Substitutions in a minibinder against a YfiR family protein

The target is a YfiR family protein from an Acidobacteriota bacterium.

Target sequence: MLAVLSTSAPSAAQEVVEVTPEYRLKAEFIHNFIKFIEWPDGAGGGPLTICVAGQNPFGSTLTTQVEGDTVSGRPIALRVILEPEDGCHVVFVPRTSLGPQAYLRQAQGTPTLTVGEAPDFVTQGGIIGFSMEAERVRFTIDQAAAEKAGLKISSRLLTLARQPE

Starting binder: EFEDEEEVDAALSFFFFLSFQRRLQRWRREAEEADDEEDVERFRRRVFEDYRRRIYYLPFALGEEEYERQRREMWRYVLRLLRRAR

Folding the sequences together gives this model.
Amino acid sequence: MLAVLSTSAPSAAQEVVEVTPEYRLKAEFIHNFIKFIEWPDGAGGGPLTICVAGQNPFGSTLTTQVEGDTVSGRPIALRVILEPEDGCHVVFVPRTSLGPQAYLRQAQGTPTLTVGEAPDFVTQGGIIGFSMEAERVRFTIDQAAAEKAGLKISSRLLTLARQPE
Amino acid sequence: EFEDEEEVDAALSFFFFLSFQRRLQRWRREAEEADDEEDVERFRRRVFEDYRRRIYYLPFALGEEEYERQRREMWRYVLRLLRRAR
């Protein structure tokens, strides 16, 4: 085996090492959420935009996953946001966020899929909350909150969700 | 809805396999439309890299037995897909 393969990967390996399997999996979940959810018409003519609030735990993984893909003919874009913004179709609020409520408040009355990791994210008004069960990633969905936002969630995705407490 | 971890594993496994198939089939169609040997080779590399990334993270979604089953199933699919490409 050439030593070049092990040394030529330090910067790529550093990104791989910095992005844990947990966040690679969550990126895959988020990519699939948007495939199984329908946004209402009139959400603009631009890309379906995934906004990551604050520090981006995905590195380049989520951007790479969605590159070249579309949802309902719309390309998928990813942005890191430092404060609540308009124009997000998905807002991911990482566990490092100090104030998920500001993002949830901004999303009210808009067709925005809110995804978070805090244990009380869904009870605080978020739509999808990630959780850990026996060291495996699981998620819950508040279907009523999704419907209020105008989002249609496939029954297949709902079947995979854990029951909220 | 699922109380049994085995039922959860099976449902998630099926969900990820469908996601995998859709992504690989999309890339295959793109490579076929390009009709270029470099695009076919890039397609093969993308497929292999996607499989490797999934093998890295699937243990954090699936129990050991279901993970091993899914890993083998995905690899068989990759082999069938690449044979059809060239």

All structures and binding outcomes here are computed from models of the target with the binder, not measured.

Q: The starting binder is the first parent sequence. In its first helix, Ala11 grazes target Leu160, and Phe16 rests against target Leu25, Glu28 and Phe29. Is the target predicted to be bound less tightly after p.Ala11Leu and p.Phe16Tyr?

A: Yes, far less tightly, and the model finds no reliable placement for the binder. Added bulk or a hydroxyl against a largely oily surface could be responsible, but this trial cannot separate them.

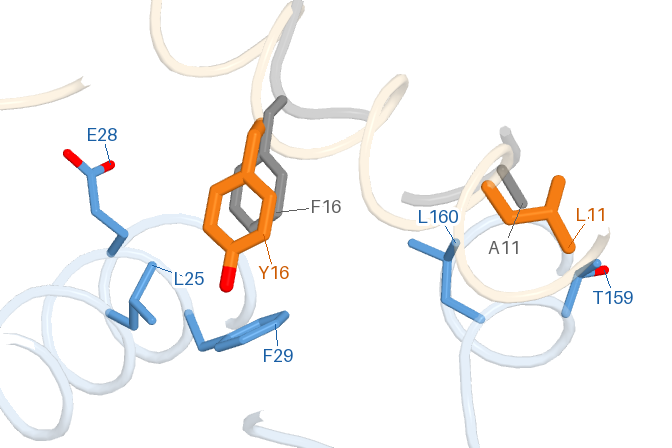
p.Phe16Tyr and p.Ala11Leu near target Leu25, Phe29 and Leu160, with old side chains gray, new ones orange and target residues blue. Dashes in these pictures mark polar contacts in a single prediction; only those that persist from model to model count as bonds in the text.

Q: Binder Ser19, in the first helix, hydrogen-bonds to target Glu28 and Asn32, while loop residue Gly63 brushes target Arg136. True or false: the variant with p.Ser19Lys and p.Gly63Ala would outperform the parent sequence in predicted binding.

A: False, it would underperform badly. Lys19 forms a salt bridge with Glu28 and bonds to Asn32, and Ala63 still brushes Arg136. However, binder Arg23 loses target Glu28 and His31, and binder Arg26 stops packing against target Asp69. Lysine may crowd its neighbors, though the loop change could also contribute.

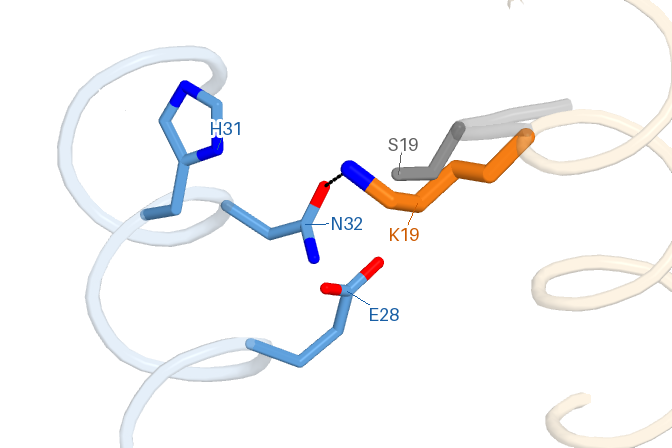
p.Ser19Lys beside target Glu28, His31 and Asn32.

Q: In the binder's second helix, Tyr56 and Tyr57 lie against target Pro21 and Arg24. Tyr57 also touches target Leu25 and hydrogen-bonds to Glu28. If we introduce p.Tyr56Asp and p.Tyr57Ala, should we expect the binder to improve?

A: No, expect no meaningful change, so the parent sequence stays. Ala57 retains only Pro21, but Asp56 forms a salt bridge with Arg24, and binder Arg53 settles against it too. These gains may offset the lost aromatic packing and the approach of binder Asp50 to the like-charged Glu28.

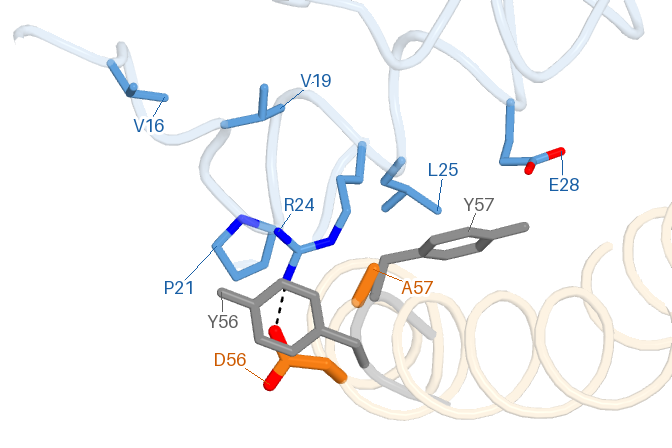
p.Tyr57Ala and p.Tyr56Asp near target Pro21, Arg24, Leu25 and Glu28.

Q: Arg26, in the binder's first helix, leans on target loop residue Asp69 and forms a salt bridge with it. True or false: p.Arg26Tyr would cost the binder some predicted binding.

A: True, binding is lost in the model. Tyr26 lies against target Gly68 instead, and binder Arg23 loses its bonds to Glu28 and His31. This acidic loop probably suits a flexible, positive side chain better than a neutral ring.

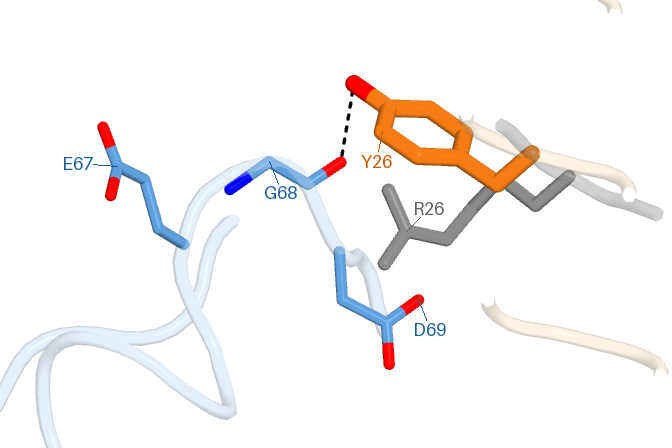
p.Arg26Tyr beside target Glu67, Gly68 and Asp69.

Q: Pro59, in the binder's second helix, only skims target Arg136. Is the target predicted to be bound less tightly after p.Pro59Ile?

A: Yes, much less tightly, with no dependable binding arrangement. So faint a contact does not explain this. Proline may shape the backbone that presents binder residues 60 to 62 to the target.

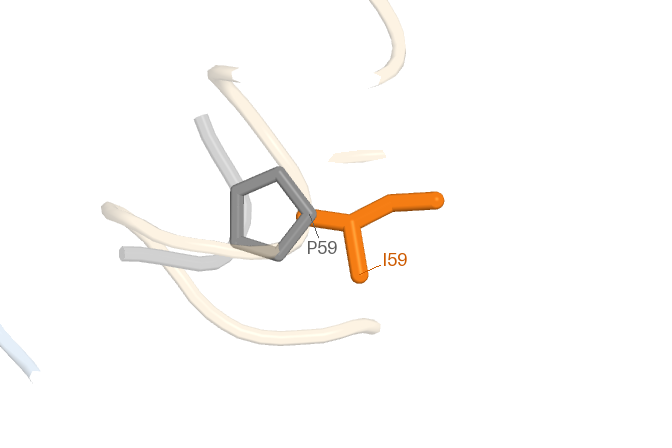
p.Pro59Ile, with no target residue close enough to be drawn.

Q: Binder Phe16 covers target Leu25, Glu28 and Phe29. True or false: the p.Phe16Val variant would outperform the parent sequence in predicted binding.

A: False, it would underperform. Val16 makes no lasting contact with the target, and binder Tyr57 stops packing against Glu28. Valine is oily but apparently too short to reach the surface the ring covers.

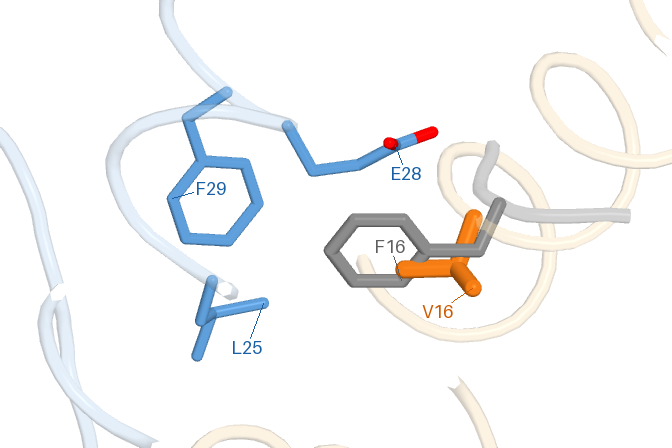
p.Phe16Val facing target Leu25, Glu28 and Phe29.

Q: Binder Arg23 forms a salt bridge with target Glu28 and a hydrogen bond with His31. In the second helix, Phe60 touches target Pro21 and bonds backbone to backbone with Val137. If we introduce p.Arg23Gln and p.Phe60Val, should we expect improvement?

A: No, expect much the same binding, and neither is kept. Gln23 only grazes target His31 and Gln65, and binder Ser19 loses its bond to Asn32. Val60 preserves both old contacts and adds target Leu25. That packing may balance the polar losses, or neither substitution may matter much.

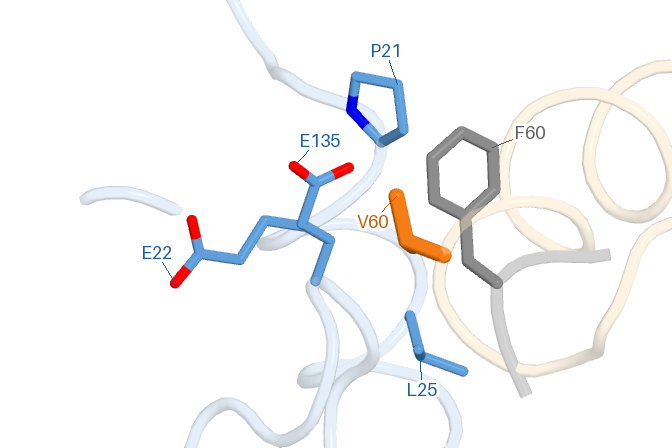
p.Phe60Val near target Pro21, Glu22 and Leu25.

Q: Phe15, in the binder's first helix, nestles among target Phe29, Asn32, Phe36, Leu157 and Leu160. Arg54, in the second, forms a salt bridge with target Glu28. True or false: p.Phe15His with p.Arg54Leu would cost predicted binding.

A: True, and the modelled loss is large, leaving no trustworthy complex. Polar histidine probably suits the oily pocket poorly, and leucine cannot balance the charge of Glu28. Either could be responsible.

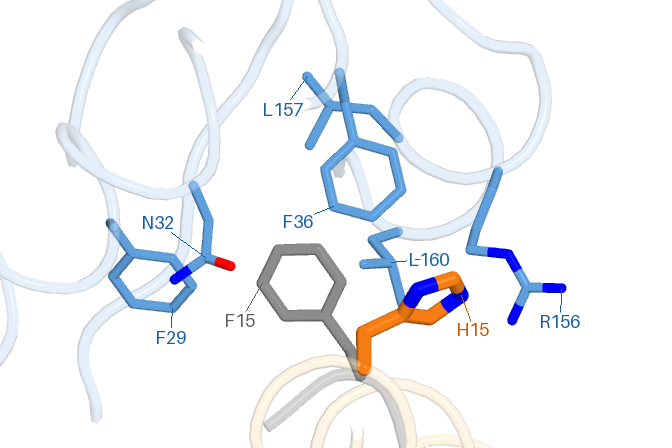
p.Phe15His near target Phe29, Phe36 and Leu160, with the variant laid onto the earlier design's pose.

Q: Binder Ala11 makes only glancing contact with target Leu160. Is the target predicted to be bound less tightly after p.Ala11Phe?

A: Yes, less tightly. Phe11 does pack against Leu160, and binder Glu5 gains salt bridges to target Arg138 and Arg162 while nearing the like-charged Glu133. Farther along, binder Ser19, Arg23 and Arg26 lose contacts with target Asn32, His31 and Asp69, respectively. The ring may nudge the helix out of its seat.

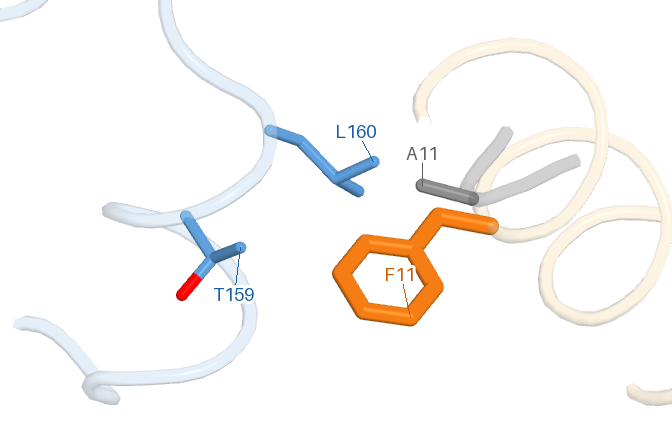
p.Ala11Phe beside target Thr159 and Leu160.

Q: Leu12, in the binder's first helix, touches target Phe29, Arg138 and Leu160, while binder Arg54 pairs with target Glu28. True or false: the variant with p.Leu12Ile and p.Arg54Ala would outperform the parent sequence in predicted binding.

A: False, it would fall far short. The binder shifts, Ile12 loses Leu160, and Ala54 has no stable partner. Binder Ser19 and Tyr57 also lose contacts with Glu28, and new salt bridges from Glu5 do not compensate. Both trials replacing Arg54 fare badly, suggesting its charge matters, though neither isolates it.

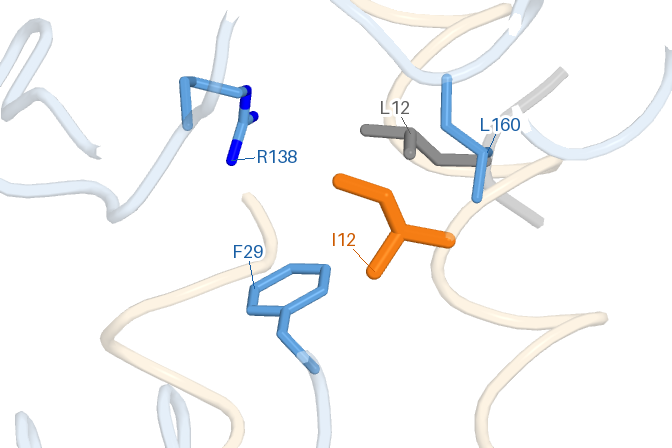
p.Leu12Ile among target Phe29, Arg138 and Leu160.

Q: Val8, in the binder's first helix, rests on target Arg138. Binder Phe60 touches target Pro21 and bonds to the Val137 backbone. If we introduce p.Val8Leu and p.Phe60Leu, should we expect improvement?

A: Yes, improvement is expected, and this variant becomes the parent sequence. Leu8 extends its contacts to target Leu160 and Arg162, Leu60 adds target Glu22, and binder Glu5 gains a salt bridge with Arg162. Better-fitting nonpolar side chains are a plausible reason, but the credit belongs to the pair.

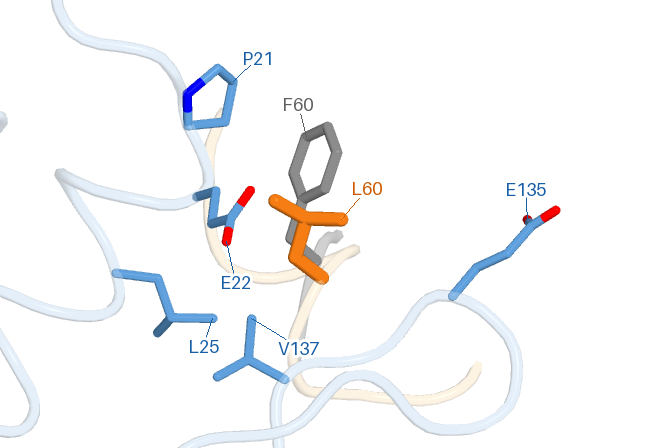
p.Phe60Leu near target Pro21, Glu22 and Val137.

Q: Phe2, in the binder's opening loop, lies against target Thr159. True or false: p.Phe2Met would cost predicted binding.

A: False, binding is retained in the model, without a gain, so the parent sequence stays. Met2 has no persistent target contact, and binder Phe15 loses target Leu157. Both contacts seem to contribute little.

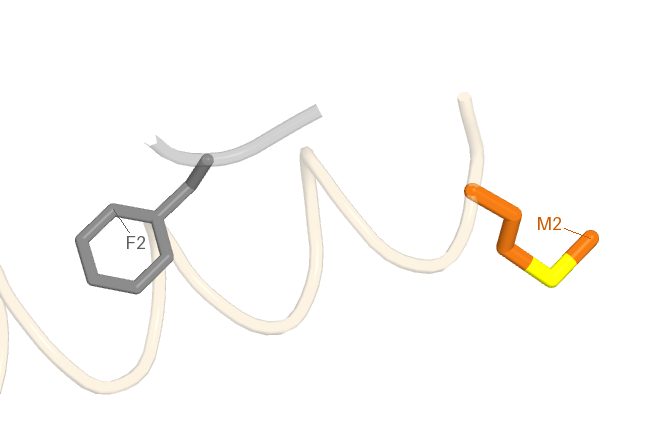
p.Phe2Met, with the old binder laid onto the new pose and no target residue close enough to be drawn.

Q: Leu62, in the loop after the binder's second helix, hydrogen-bonds through its backbone to target Arg136. Is the target predicted to be bound less tightly after p.Leu62Gln?

A: Yes, far less tightly, and no convincing complex emerges. Glutamine could make the same backbone bond, so the contact does not explain this. The leucine may help hold the binder's own loop in shape.

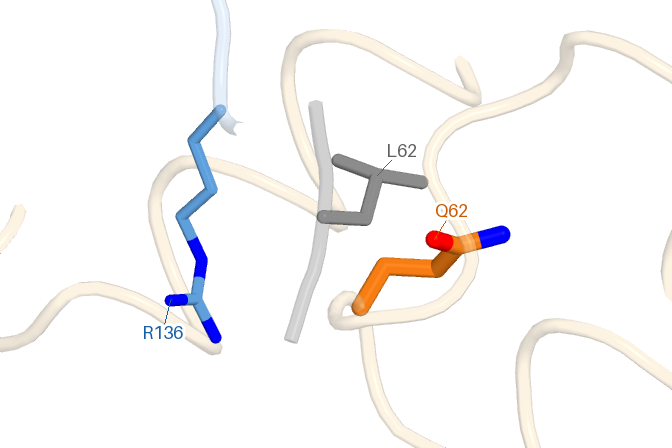
p.Leu62Gln beside target Arg136.

Q: Binder Phe15 occupies the pocket lined by target Phe29, Asn32, Phe36, Leu157 and Leu160. True or false: the p.Phe15Met variant would outperform the parent sequence in predicted binding.

A: True, it would, and it becomes the new parent sequence. Met15 keeps Phe29, Asn32 and Phe36 but leaves the leucines. Binder Arg26 trades its Asp69 salt bridge for a hydrogen bond to the target Gln65 backbone and packing against Gly68. Flexible, nonpolar methionine may let the helix settle more comfortably.

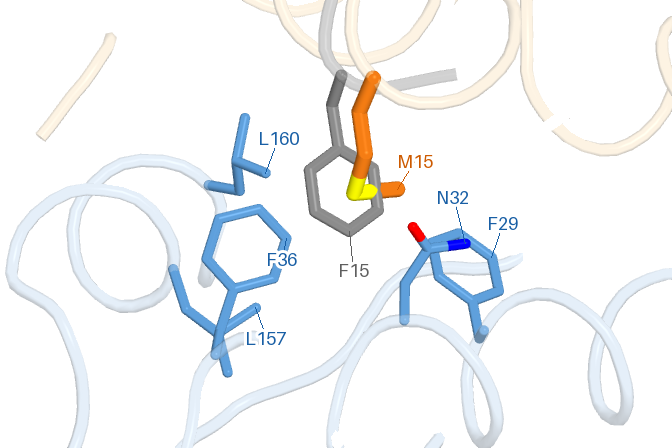
p.Phe15Met among target Phe29, Asn32, Phe36, Leu157 and Leu160.

Q: Binder Arg26 now bonds to the backbone of target Gln65 and Glu67 and lies along Gly68 and Asp69. Ala61, in the second helix, touches target Leu25 and makes a backbone bond to Arg138. If we introduce p.Arg26Tyr and p.Ala61Asp, should we expect improvement?

A: No, expect a steep decline, with no reliable docked position. Tyr26 was already unfavorable alone in an earlier parent sequence, and Asp61 probably adds to the damage by pressing a charge against oily Leu25.

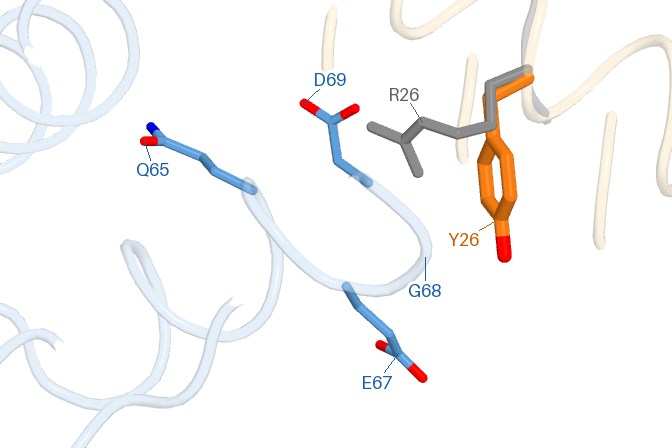
p.Arg26Tyr near target Gln65, Glu67, Gly68 and Asp69, with the variant laid onto the earlier design's pose.

Q: Glu30, in the binder's first helix, just reaches target Gly68. True or false: p.Glu30Lys would cost predicted binding.

A: False, the model retains binding at about the same level, and the substitution is not adopted. Lys30 finds no steady partner, although binder Arg26 and Arg46 form salt bridges with target Asp69 and Glu67, respectively. Charge pairs at this edge apparently add little.

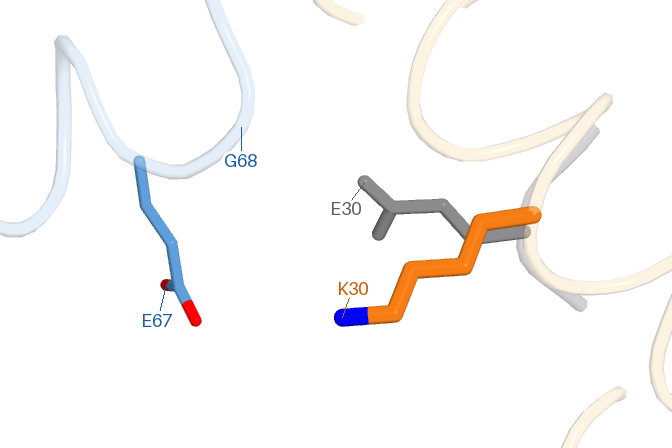
p.Glu30Lys near target Glu67 and Gly68.

The best design overall carries p.Val8Leu, p.Phe15Met and p.Phe60Leu, and is predicted to bind better than the starting binder.

Final binder: EFEDEEELDAALSFMFFLSFQRRLQRWRREAEEADDEEDVERFRRRVFEDYRRRIYYLPLALGEEEYERQRREMWRYVLRLLRRAR

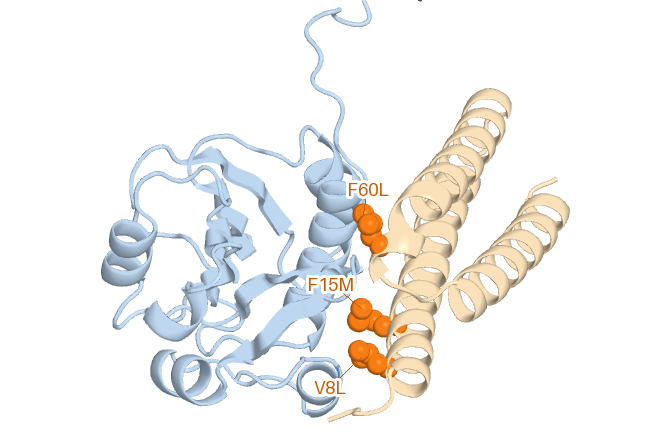
The whole final complex, with the target pale blue, the binder pale orange and side chains that differ from the start as orange spheres.

The predictions favor a well-fitted nonpolar face on the binder's first helix: Leu8 and Leu12 near target Leu160, flexible Met15 against target Phe29 and Phe36, and the Phe16 ring over target Leu25. Around it, they favor small, polar Ser19 and positive Arg54 at target Glu28, Arg26 along the target's acidic loop, and acidic Glu5 and Asp9 facing target Arg138. Binder Leu60, Ala61 and Leu62 supply backbone bonds to the target strand from Arg136 to Arg138, and Pro59 and Leu62 appear worth preserving despite their limited contacts.

Binder positions 2, 23, 30, 56 and 57 look more forgiving. The models disfavor a bulky ring at 11, a short side chain at 16 and tyrosine at 26. Paired trials also caution against polar groups at 15, 16 or 61, a long side chain at 19 and loss of the charge at 54.